Substitutions in a nanobody against a TerB family protein

The starting design was a 125-residue nanobody modelled against a TerB family tellurite resistance protein from a Saprospiraceae bacterium. It sat across the target's helices and adjoining loops, using all three of its binding loops (CDR1 to CDR3) and part of its framework. Nothing was measured in a lab: every structure and outcome here was computed.

Target sequence: MTQGFEALNDQEFGILKDAIAWITLIIANADGKIDERETEWAQKLTKIRSYNNPSFLNAFYEEVGKEFSDTLDGLMKNLPEDKNEATAMLSGKLEQVNAILPCLDNTVAYELYHSYKSFAKHVAKASGGFLGMMSISTEESLLMELPMIEPISIDEEE

Starting binder sequence: QVQLVESGGGSVQAGGSLRLSCAASGYTDIIQSMGWFRQAPGKEREGVAALKTIGGSTYYADSVKGRFTVSLDNAKNTVYLQMNSLKPEDTALYYCAAEAVNVDYYDYGSSIIYWGQGTQVTVSA

Computed backbone of the complex, before any changes:
């Protein structure tokens, strides 16, 4: 099992990897039409992150990158045409992460959670958000915060 | 880090054309957006035109729509601004800007903005 994820079985680790594709599509489909530019940028992001993180996140994104294009293609073929139905489906998939993150060491879970949020933000920026010259839609702004995933925090009282 | 070098500025008569170039070098894989800003004497810097490096989504300020065209050569990481039907009001110092994904270990959600030194465009009546 990839370093930092030794407590997980293959199915649980697969869910954490697939979440990157689910995040990509929930953002890319926010206005009812999937934009290939956002999915292409997301592919590039998984590669960039395979060597610019702590070692456990580098390895994680390397594993994500192996299947990312195929996972996205499969999801897009089966995505509901209705925007609200598609968002609900992807939100439901992302909620599966909530049962898995607490199984990890708290530092690993914290960093993965924040990596998900930063990934979502950069996917949303693929279509807007450059110094006020382009805007991110209201729906993308809400969804990039990943409200369906429970926050992981670090308590300093110890 | 990213460095931006502008070229193509100069003087031209109203109605004329100029083409600005901005070449990005260094760690260019992380650049998500590139664009052009301008600042006329006594005015605030304003956005002129921009694009996304993947997919080519573009933006134009209302004052330049139909006259200016932004484009990107991905192989050279160079953005261009084709400026046609120039007016005296277009006189300004033109800056290239690039937005890059911050790859700092603790700050993956933020962006870094790189600026060029600027190139002067002067349009005579």
């Amino acid at each position: 099992m990839t370093q930092g994820f030794e407590a997980l079985n293959d199915q649980e680790f697969g869910i954490l990897k697939d979440a990157i594709a689910w995040i990509t599509l929930i953002i890319a489909n926010a206005d009812g039409k999937i934009d290939e530019r956002e999915t292409e940028w997301a592919q590039k992001l998984t590669k960039i992150r395979s060597y610019n993180n702590p070692s456990f996140l580098n390895a994680f994104y390397e594993e994500v990158g192996k299947e990312f294009s195929d996972t996205l293609d499969g999801l897009m073929k089966n995505l509901p045409e209705d925007k609200n139905e598609a968002t609900a489906m992807l939100s439901g998939k992302l909620e599966q992460v909530n049962a898995i993150l607490p199984c990890l060491d708290n530092t690993v879970a914290y960093e993965l959670y924040h990596s998900y949020k930063s990934f979502a933000k950069h996917v949303a920026k693929a279509s807007g958000g450059f110094l006020g010259m382009m805007s991110i839609s209201t729906e993308e702004s809400l969804l990039m915060e990943l409200p369906m995933i429970e926050p992981i925090s670090i308590d300093e009282e110890e | 880090q990213v460095q931006l070098v502008e070229s193509g500025g100069g003087s031209v008569q109203a109605g004329g054309s100029l083409r600005l170039s901005c070449a990005a070098s260094g760690y260019t894989d992380i650049i998500q957006s590139m664009g052009w800003f301008r600042q006329a004497p006594g005015k605030e810097r304003e956005g002129v035109a921009a694009l996304k490096t993947i997919g080519g989504s573009t933006y134009y300020a209302d004052s330049v729509k139909g006259r200016f065209t932004v484009s990107l050569d991905n192989a050279k990481n160079t953005v261009y601004l084709q400026m046609n039907s120039l007016k005296p009001e277009d006189t300004a110092l033109y800056y290239c800007a690039a937005e890059a994904v911050n790859v700092d270990y603790y700050d993956y959600g933020s962006s870094i903005i790189y600026w060029g030194q600027g190139t002067q465009v002067t349009v005579s009546a």

Numbering is sequential along each chain rather than by an antibody scheme. The binder's Ser33, Phe37, Ala50, Tyr59, Ile113 and Trp115 gathered around a hydrophobic target loop bearing Phe130, Leu131, Met133 and Met134. The binder's Gln32, Ile54 and Val101 leaned on target Trp41, while its Glu99 formed a salt bridge with target Lys125. This design was the first lead.

Arginine in place of Ser33, with threonine in place of Ser57, seemed strongly unfavorable to predicted binding. In CDR1, Ser33 had rested against target Phe130, and in CDR2, Ser57 had hydrogen-bonded to target Arg37. No reliable pose emerged, so it is only an inference that arginine was too bulky beside the phenyl ring.

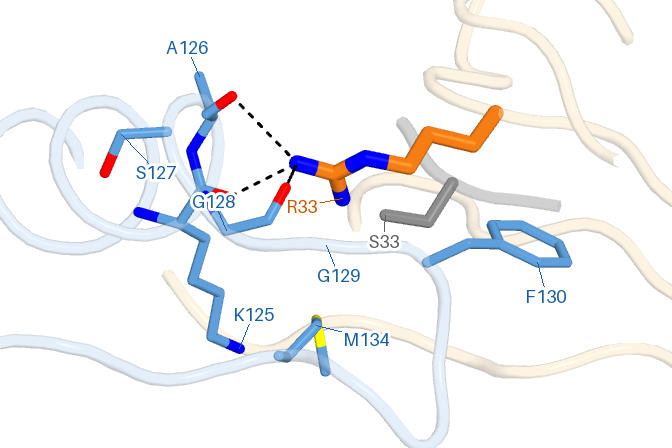
Arginine (orange) in place of binder Ser33 (gray), with target residues in blue, including Lys125, Phe130 and Met134. In every panel, a dashed line is a polar contact in that particular model; some don't hold up in repeat predictions, and the text doesn't count them.

With aspartate in place of Gly35, asparagine in place of Gly55 and glutamate in place of Gly109, the nanobody was predicted to bind worse. These glycines, one per CDR, had grazed the target at Phe130, Arg37 and the helix around Lys121, respectively. Added side chains may have crowded those spots, but the complex was too uncertain to show it.

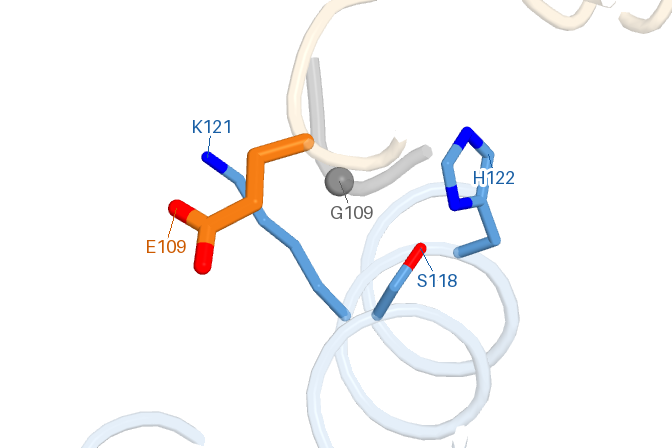
Glutamate in place of binder Gly109, with target Ser118, Lys121 and His122.

The predicted effect of lysine in place of Gln32 and threonine in place of Tyr108 was a weaker interaction. Binder Gln32 had lain against target Trp41 and Lys125 and hydrogen-bonded to the His122 backbone, whereas Tyr108 in CDR3 only brushed target Ser118. Repulsion between neighboring lysines is plausible, though there was no dependable pose to check.

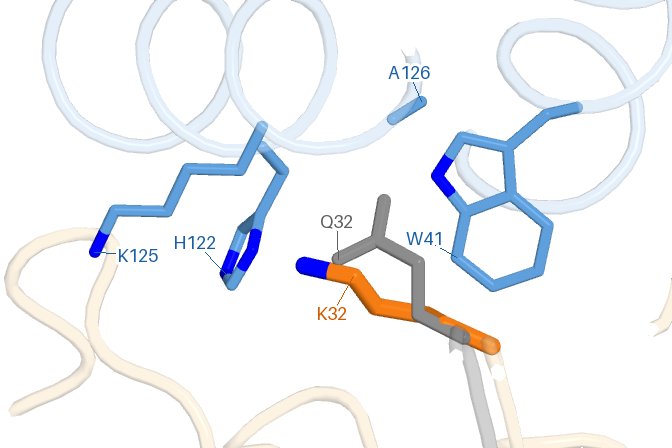
Lysine in place of binder Gln32, with target Trp41, His122 and Lys125.

Next came valine in place of Tyr27 and leucine in place of Ala97: computed binding deteriorated. Valine cannot offer the side-chain hydrogen bond that Tyr27 in CDR1 had made to target Asn52, and leucine adds bulk where binder Ala97 had skimmed target Phe130. The design could not be placed reliably, and either change might have been responsible.

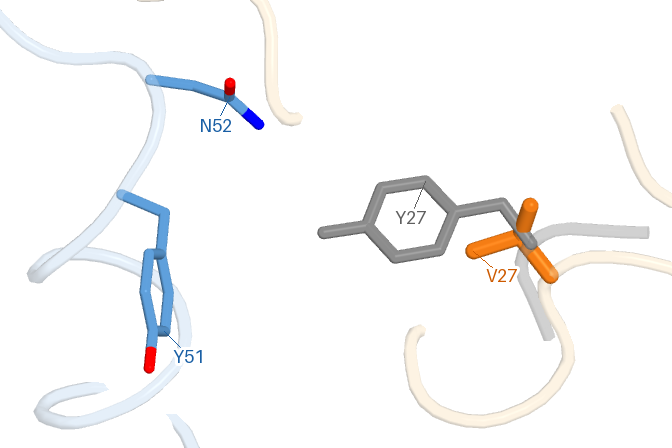
Valine in place of binder Tyr27, with target Tyr51 and Asn52.

Set against the current lead, a design with phenylalanine in place of Ser33 and glutamate in place of Gly109 was inferior in modelled binding. An aromatic ring near target Phe130 and an acid near target Lys121 and Lys125 sound complementary, yet no convincing pose resulted. Room may have mattered more than matching chemistry.

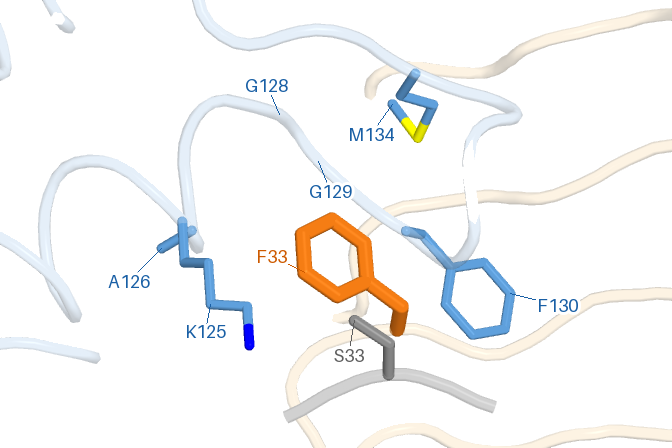
Phenylalanine in place of binder Ser33, with target Gly129, Phe130 and Met134.

Phenylalanine in place of Tyr59, with proline in place of Gly109, was expected to weaken binding. Tyr59 in CDR2 had lain against target Met133 and Met134, and phenylalanine keeps its ring while dropping the hydroxyl. Proline restricts the backbone and might have distorted CDR3, but the uncertain structure left the cause open.

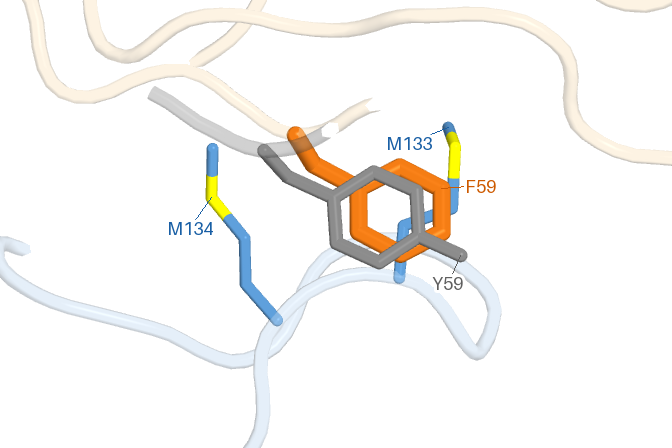
Phenylalanine in place of binder Tyr59, with target Met133 and Met134.

Glutamine in place of Ile54, glutamate in place of Gly56 and valine in place of Glu99 together appeared highly unfavorable to predicted binding. Binder Ile54 had touched target Arg37, Glu40 and Trp41, while binder Gly56 had no regular partner. No trustworthy pose was found, but glutamine makes a hydrophobic contact more polar, and valine cannot keep the salt bridge to target Lys125.

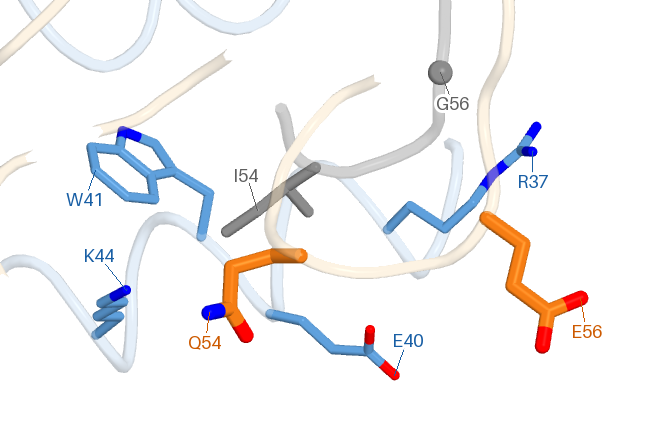
Glutamine in place of binder Ile54 and glutamate in place of Gly56, with target Arg37, Glu40 and Trp41.

Given asparagine in place of Lys52 and aspartate in place of Ser111, the nanobody was predicted to bind better. In CDR2, the new Asn52 kept the hydrogen bonds to the backbone of target Lys125 and Gly128 while shedding the lysine's packing. In CDR3, Asp111 turned a hydrogen bond with target Lys125 into a salt bridge. Binder Gly55 gained backbone hydrogen bonds to target Arg37 and Ala126, although binder Gln32 let go of target Trp41 and His122. Both substitutions made the binder more negative near a target lysine, which may explain their joint benefit. This design became the current lead.

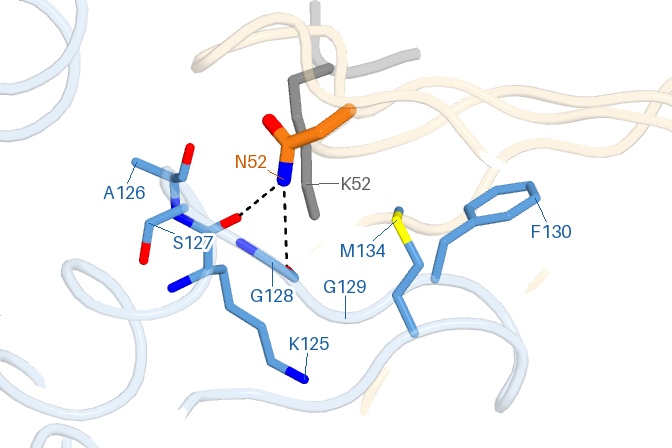
Asparagine in place of binder Lys52, with target Lys125, Ala126, Gly128 and Met134.

Glutamate in place of Ser33, tyrosine in place of Glu99 and phenylalanine in place of Ile113 weakened the modelled interaction. Binder Glu33 bonded to the backbone of target Gly129, Leu131 and Gly132, binder Tyr99 met target His122, Lys125 and Leu131, and Phe113 stayed on that leucine. However, the pose shifted, and neither position 33 nor 99 still pressed on target Phe130. The new contacts apparently did not repay that loss.

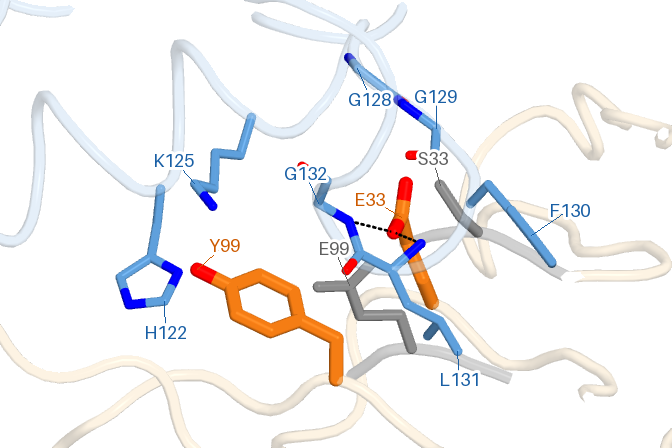
Glutamate in place of binder Ser33 and tyrosine in place of Glu99, with target His122, Lys125, Phe130 and Leu131.

Then came serine in place of Gly55 and isoleucine in place of Glu99: predicted binding fell below the current lead's. Binder Ser55 still bonded to target Arg37 and Ala126, and binder Ile99 touched target Leu131 as well as Phe130. Binder Gly109 lost its backbone hydrogen bond to target Lys121. Removing an acid near the target's lysines may have hurt, but the contacts gave no clear explanation.

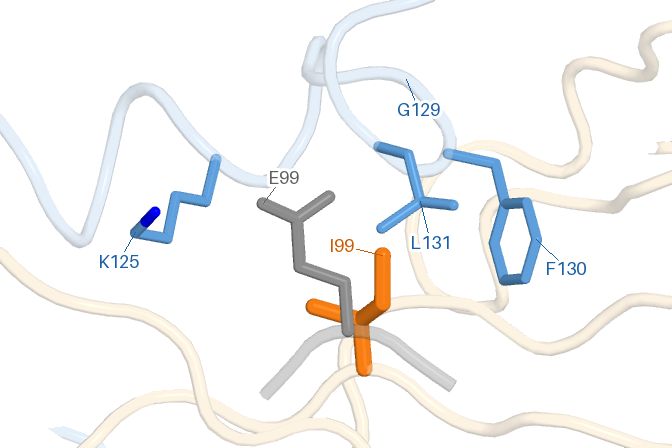
Isoleucine in place of binder Glu99, with target Lys125, Phe130 and Leu131.

Compared with the current lead, the design with serine in place of Ile30 and asparagine in place of Ile54 had poorer computed binding. Position 30 in CDR1 made only glancing contact either way. Binder Asn54 traded packing against target Trp41 and Ala126 for a hydrogen bond to the Ala126 backbone, and binder Val101 also left the tryptophan. Although binder Gln32 returned to it, that ring probably preferred hydrophobic neighbors.

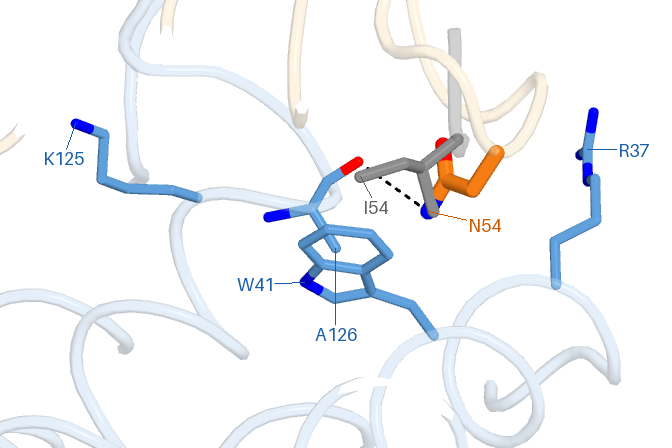
Asparagine in place of binder Ile54, with target Arg37, Trp41 and Ala126.

Phenylalanine in place of Tyr27, valine in place of Tyr105 and proline in place of Gly109 were expected to reduce binding. Binder Phe27 found no lasting contact. In CDR3, Val105 touched target Leu57 and Ser115 but gave up Asn53, Pro54 and the hydrogen bond to Glu111. Binder Pro109 lost the backbone bond to target Lys121, and neighboring Tyr108 lost its hold on target Arg49, Asn53 and His122, suggesting a broadly disturbed loop.

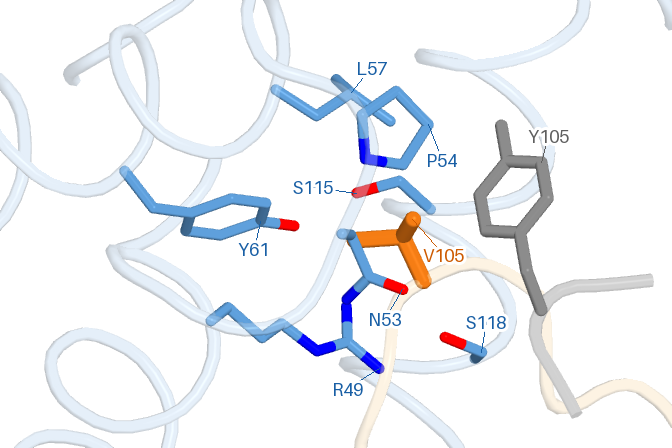
Valine in place of binder Tyr105, with the old binder overlaid on the new pose and target Asn53, Pro54, Leu57 and Ser115 drawn.

Isoleucine in place of binder Asn52, with valine in place of Ile54, seemed unfavorable to predicted binding. Ile52 touched target Met134 but could not reproduce the hydrogen bonds to the backbone of target Lys125 and Gly128. Val54 kept target Trp41 while exchanging Ala126 for Glu40 and Lys44. Lysine and asparagine had both supplied those bonds, so position 52 probably benefits from a hydrogen-bond donor.

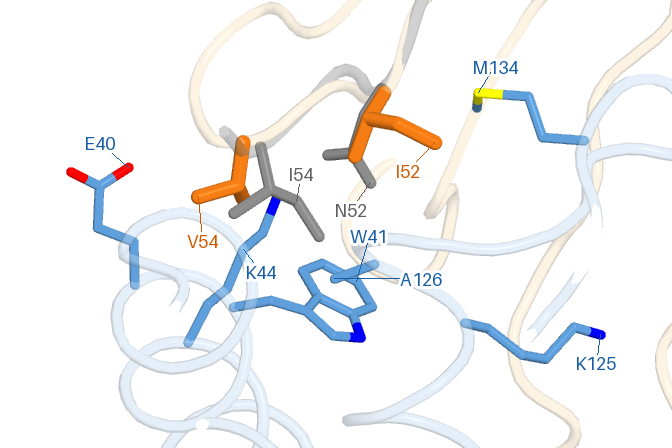
Isoleucine in place of binder Asn52 and valine in place of Ile54, with the old binder overlaid on the new pose and target Trp41, Lys125 and Met134 drawn.

With leucine in place of Ala50 and glutamate in place of Ile54, the nanobody was predicted to bind far worse. In CDR2, little Ala50 had fitted against target Phe130 and Met133, and Ile54 against target Trp41 and Ala126. Crowding at the first site and a buried charge at the second are reasonable guesses, with no credible pose to test them.

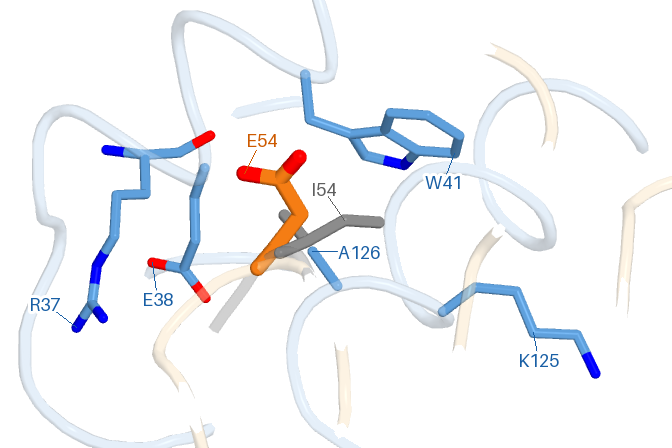
Glutamate in place of binder Ile54, overlaid on the earlier design's pose, with target Arg37, Glu38, Trp41 and Ala126.

Glutamine in place of Asn102 and serine in place of Asp104 strengthened the modelled interaction. In CDR3, Asn102 had scarcely reached target His122. Gln102 lay against it, hydrogen-bonded to target Ser118 and Lys121, and used its backbone to bond to target Arg49 and His122. Ser104 brushed target Asn53 and Pro54, where aspartate had made no consistent contact. The pose shifted, restoring binder Gln32 to target Trp41 and His122 but breaking binder Gly55's backbone bonds. Glutamine's extra reach may have helped, though it was not tested alone. Both substitutions were carried forward.

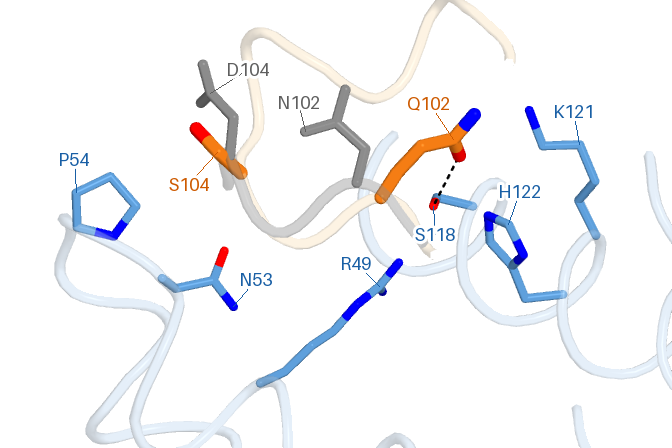
Glutamine in place of binder Asn102 and serine in place of Asp104, with the old binder overlaid on the new pose and target Arg49, Asn53, Ser118 and His122 drawn.

Next came leucine in place of Gly55, leucine in place of Val103 and alanine in place of Ser110: predicted binding improved over the current lead. Where glycine had merely grazed target Arg37, Leu55 spread across target Asp35, Arg37, Glu38, Ala126 and Ser127 and regained the backbone bond to Arg37. Binder Leu103 stayed against target Asn52 and added a backbone bond to target Asn53, while Ala110, like serine, hardly met target Lys121. Filling unused space beside CDR2 plausibly contributed, and all three substitutions were kept.

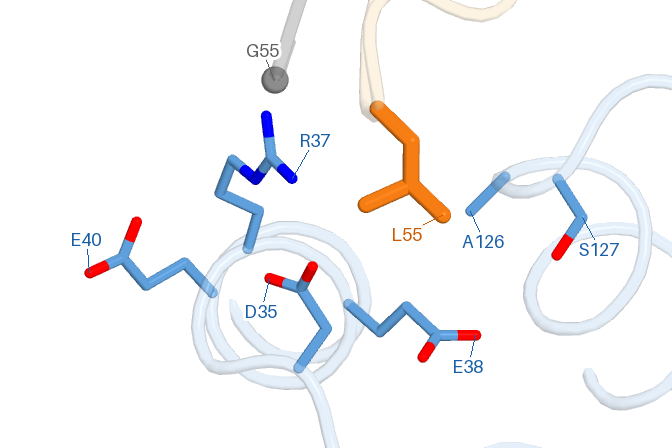
Leucine in place of binder Gly55, with target Asp35, Arg37, Glu38, Ala126 and Ser127.

That design was the best overall, with a confidently modelled interface and predicted binding far better than the start's. It carried Asn52, Leu55, Gln102, Leu103, Ser104, Ala110 and Asp111.

Final binder sequence: QVQLVESGGGSVQAGGSLRLSCAASGYTDIIQSMGWFRQAPGKEREGVAALNTILGSTYYADSVKGRFTVSLDNAKNTVYLQMNSLKPEDTALYYCAAEAVQLSYYDYGADIIYWGQGTQVTVSA

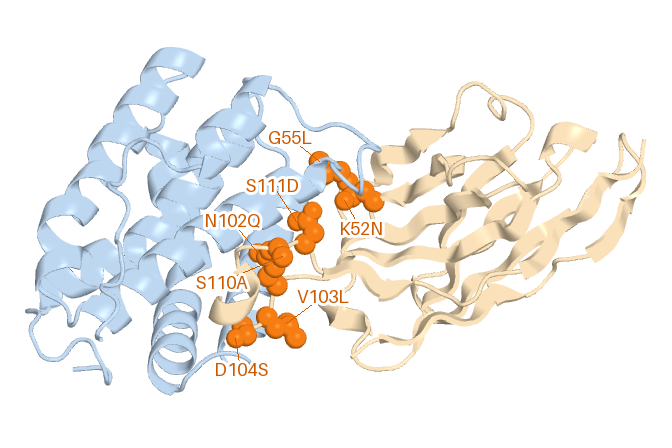
The whole final complex, with the target pale blue, the binder pale orange and side chains that differ from the start as orange spheres.

For this target, the predictions favored a snug cradle for the Phe130 loop, built from the binder's small Ser33 and Ala50 and its hydrophobic Phe37, Tyr59, Ile113 and Trp115. They favored binder Gln32 and the aliphatic Ile54 and Val101 around target Trp41, with Leu55 covering the adjacent surface. Target Lys121 and Lys125 suited acidic partners, with binder Asp111 pairing with both and Glu99 with the latter. Polar anchors completed the interface: a donor at binder position 52 for the target backbone, Gln102 by target Ser118 and His122, and tyrosines at 105 and 108 that both packed and hydrogen-bonded.

The predictions disfavored designs with larger residues at binder positions 33 or 50, polar or charged ones at 54, no acid at 99, or glutamate or proline at 109. Every substitution was tested alongside others, so these preferences for individual positions remain inferences.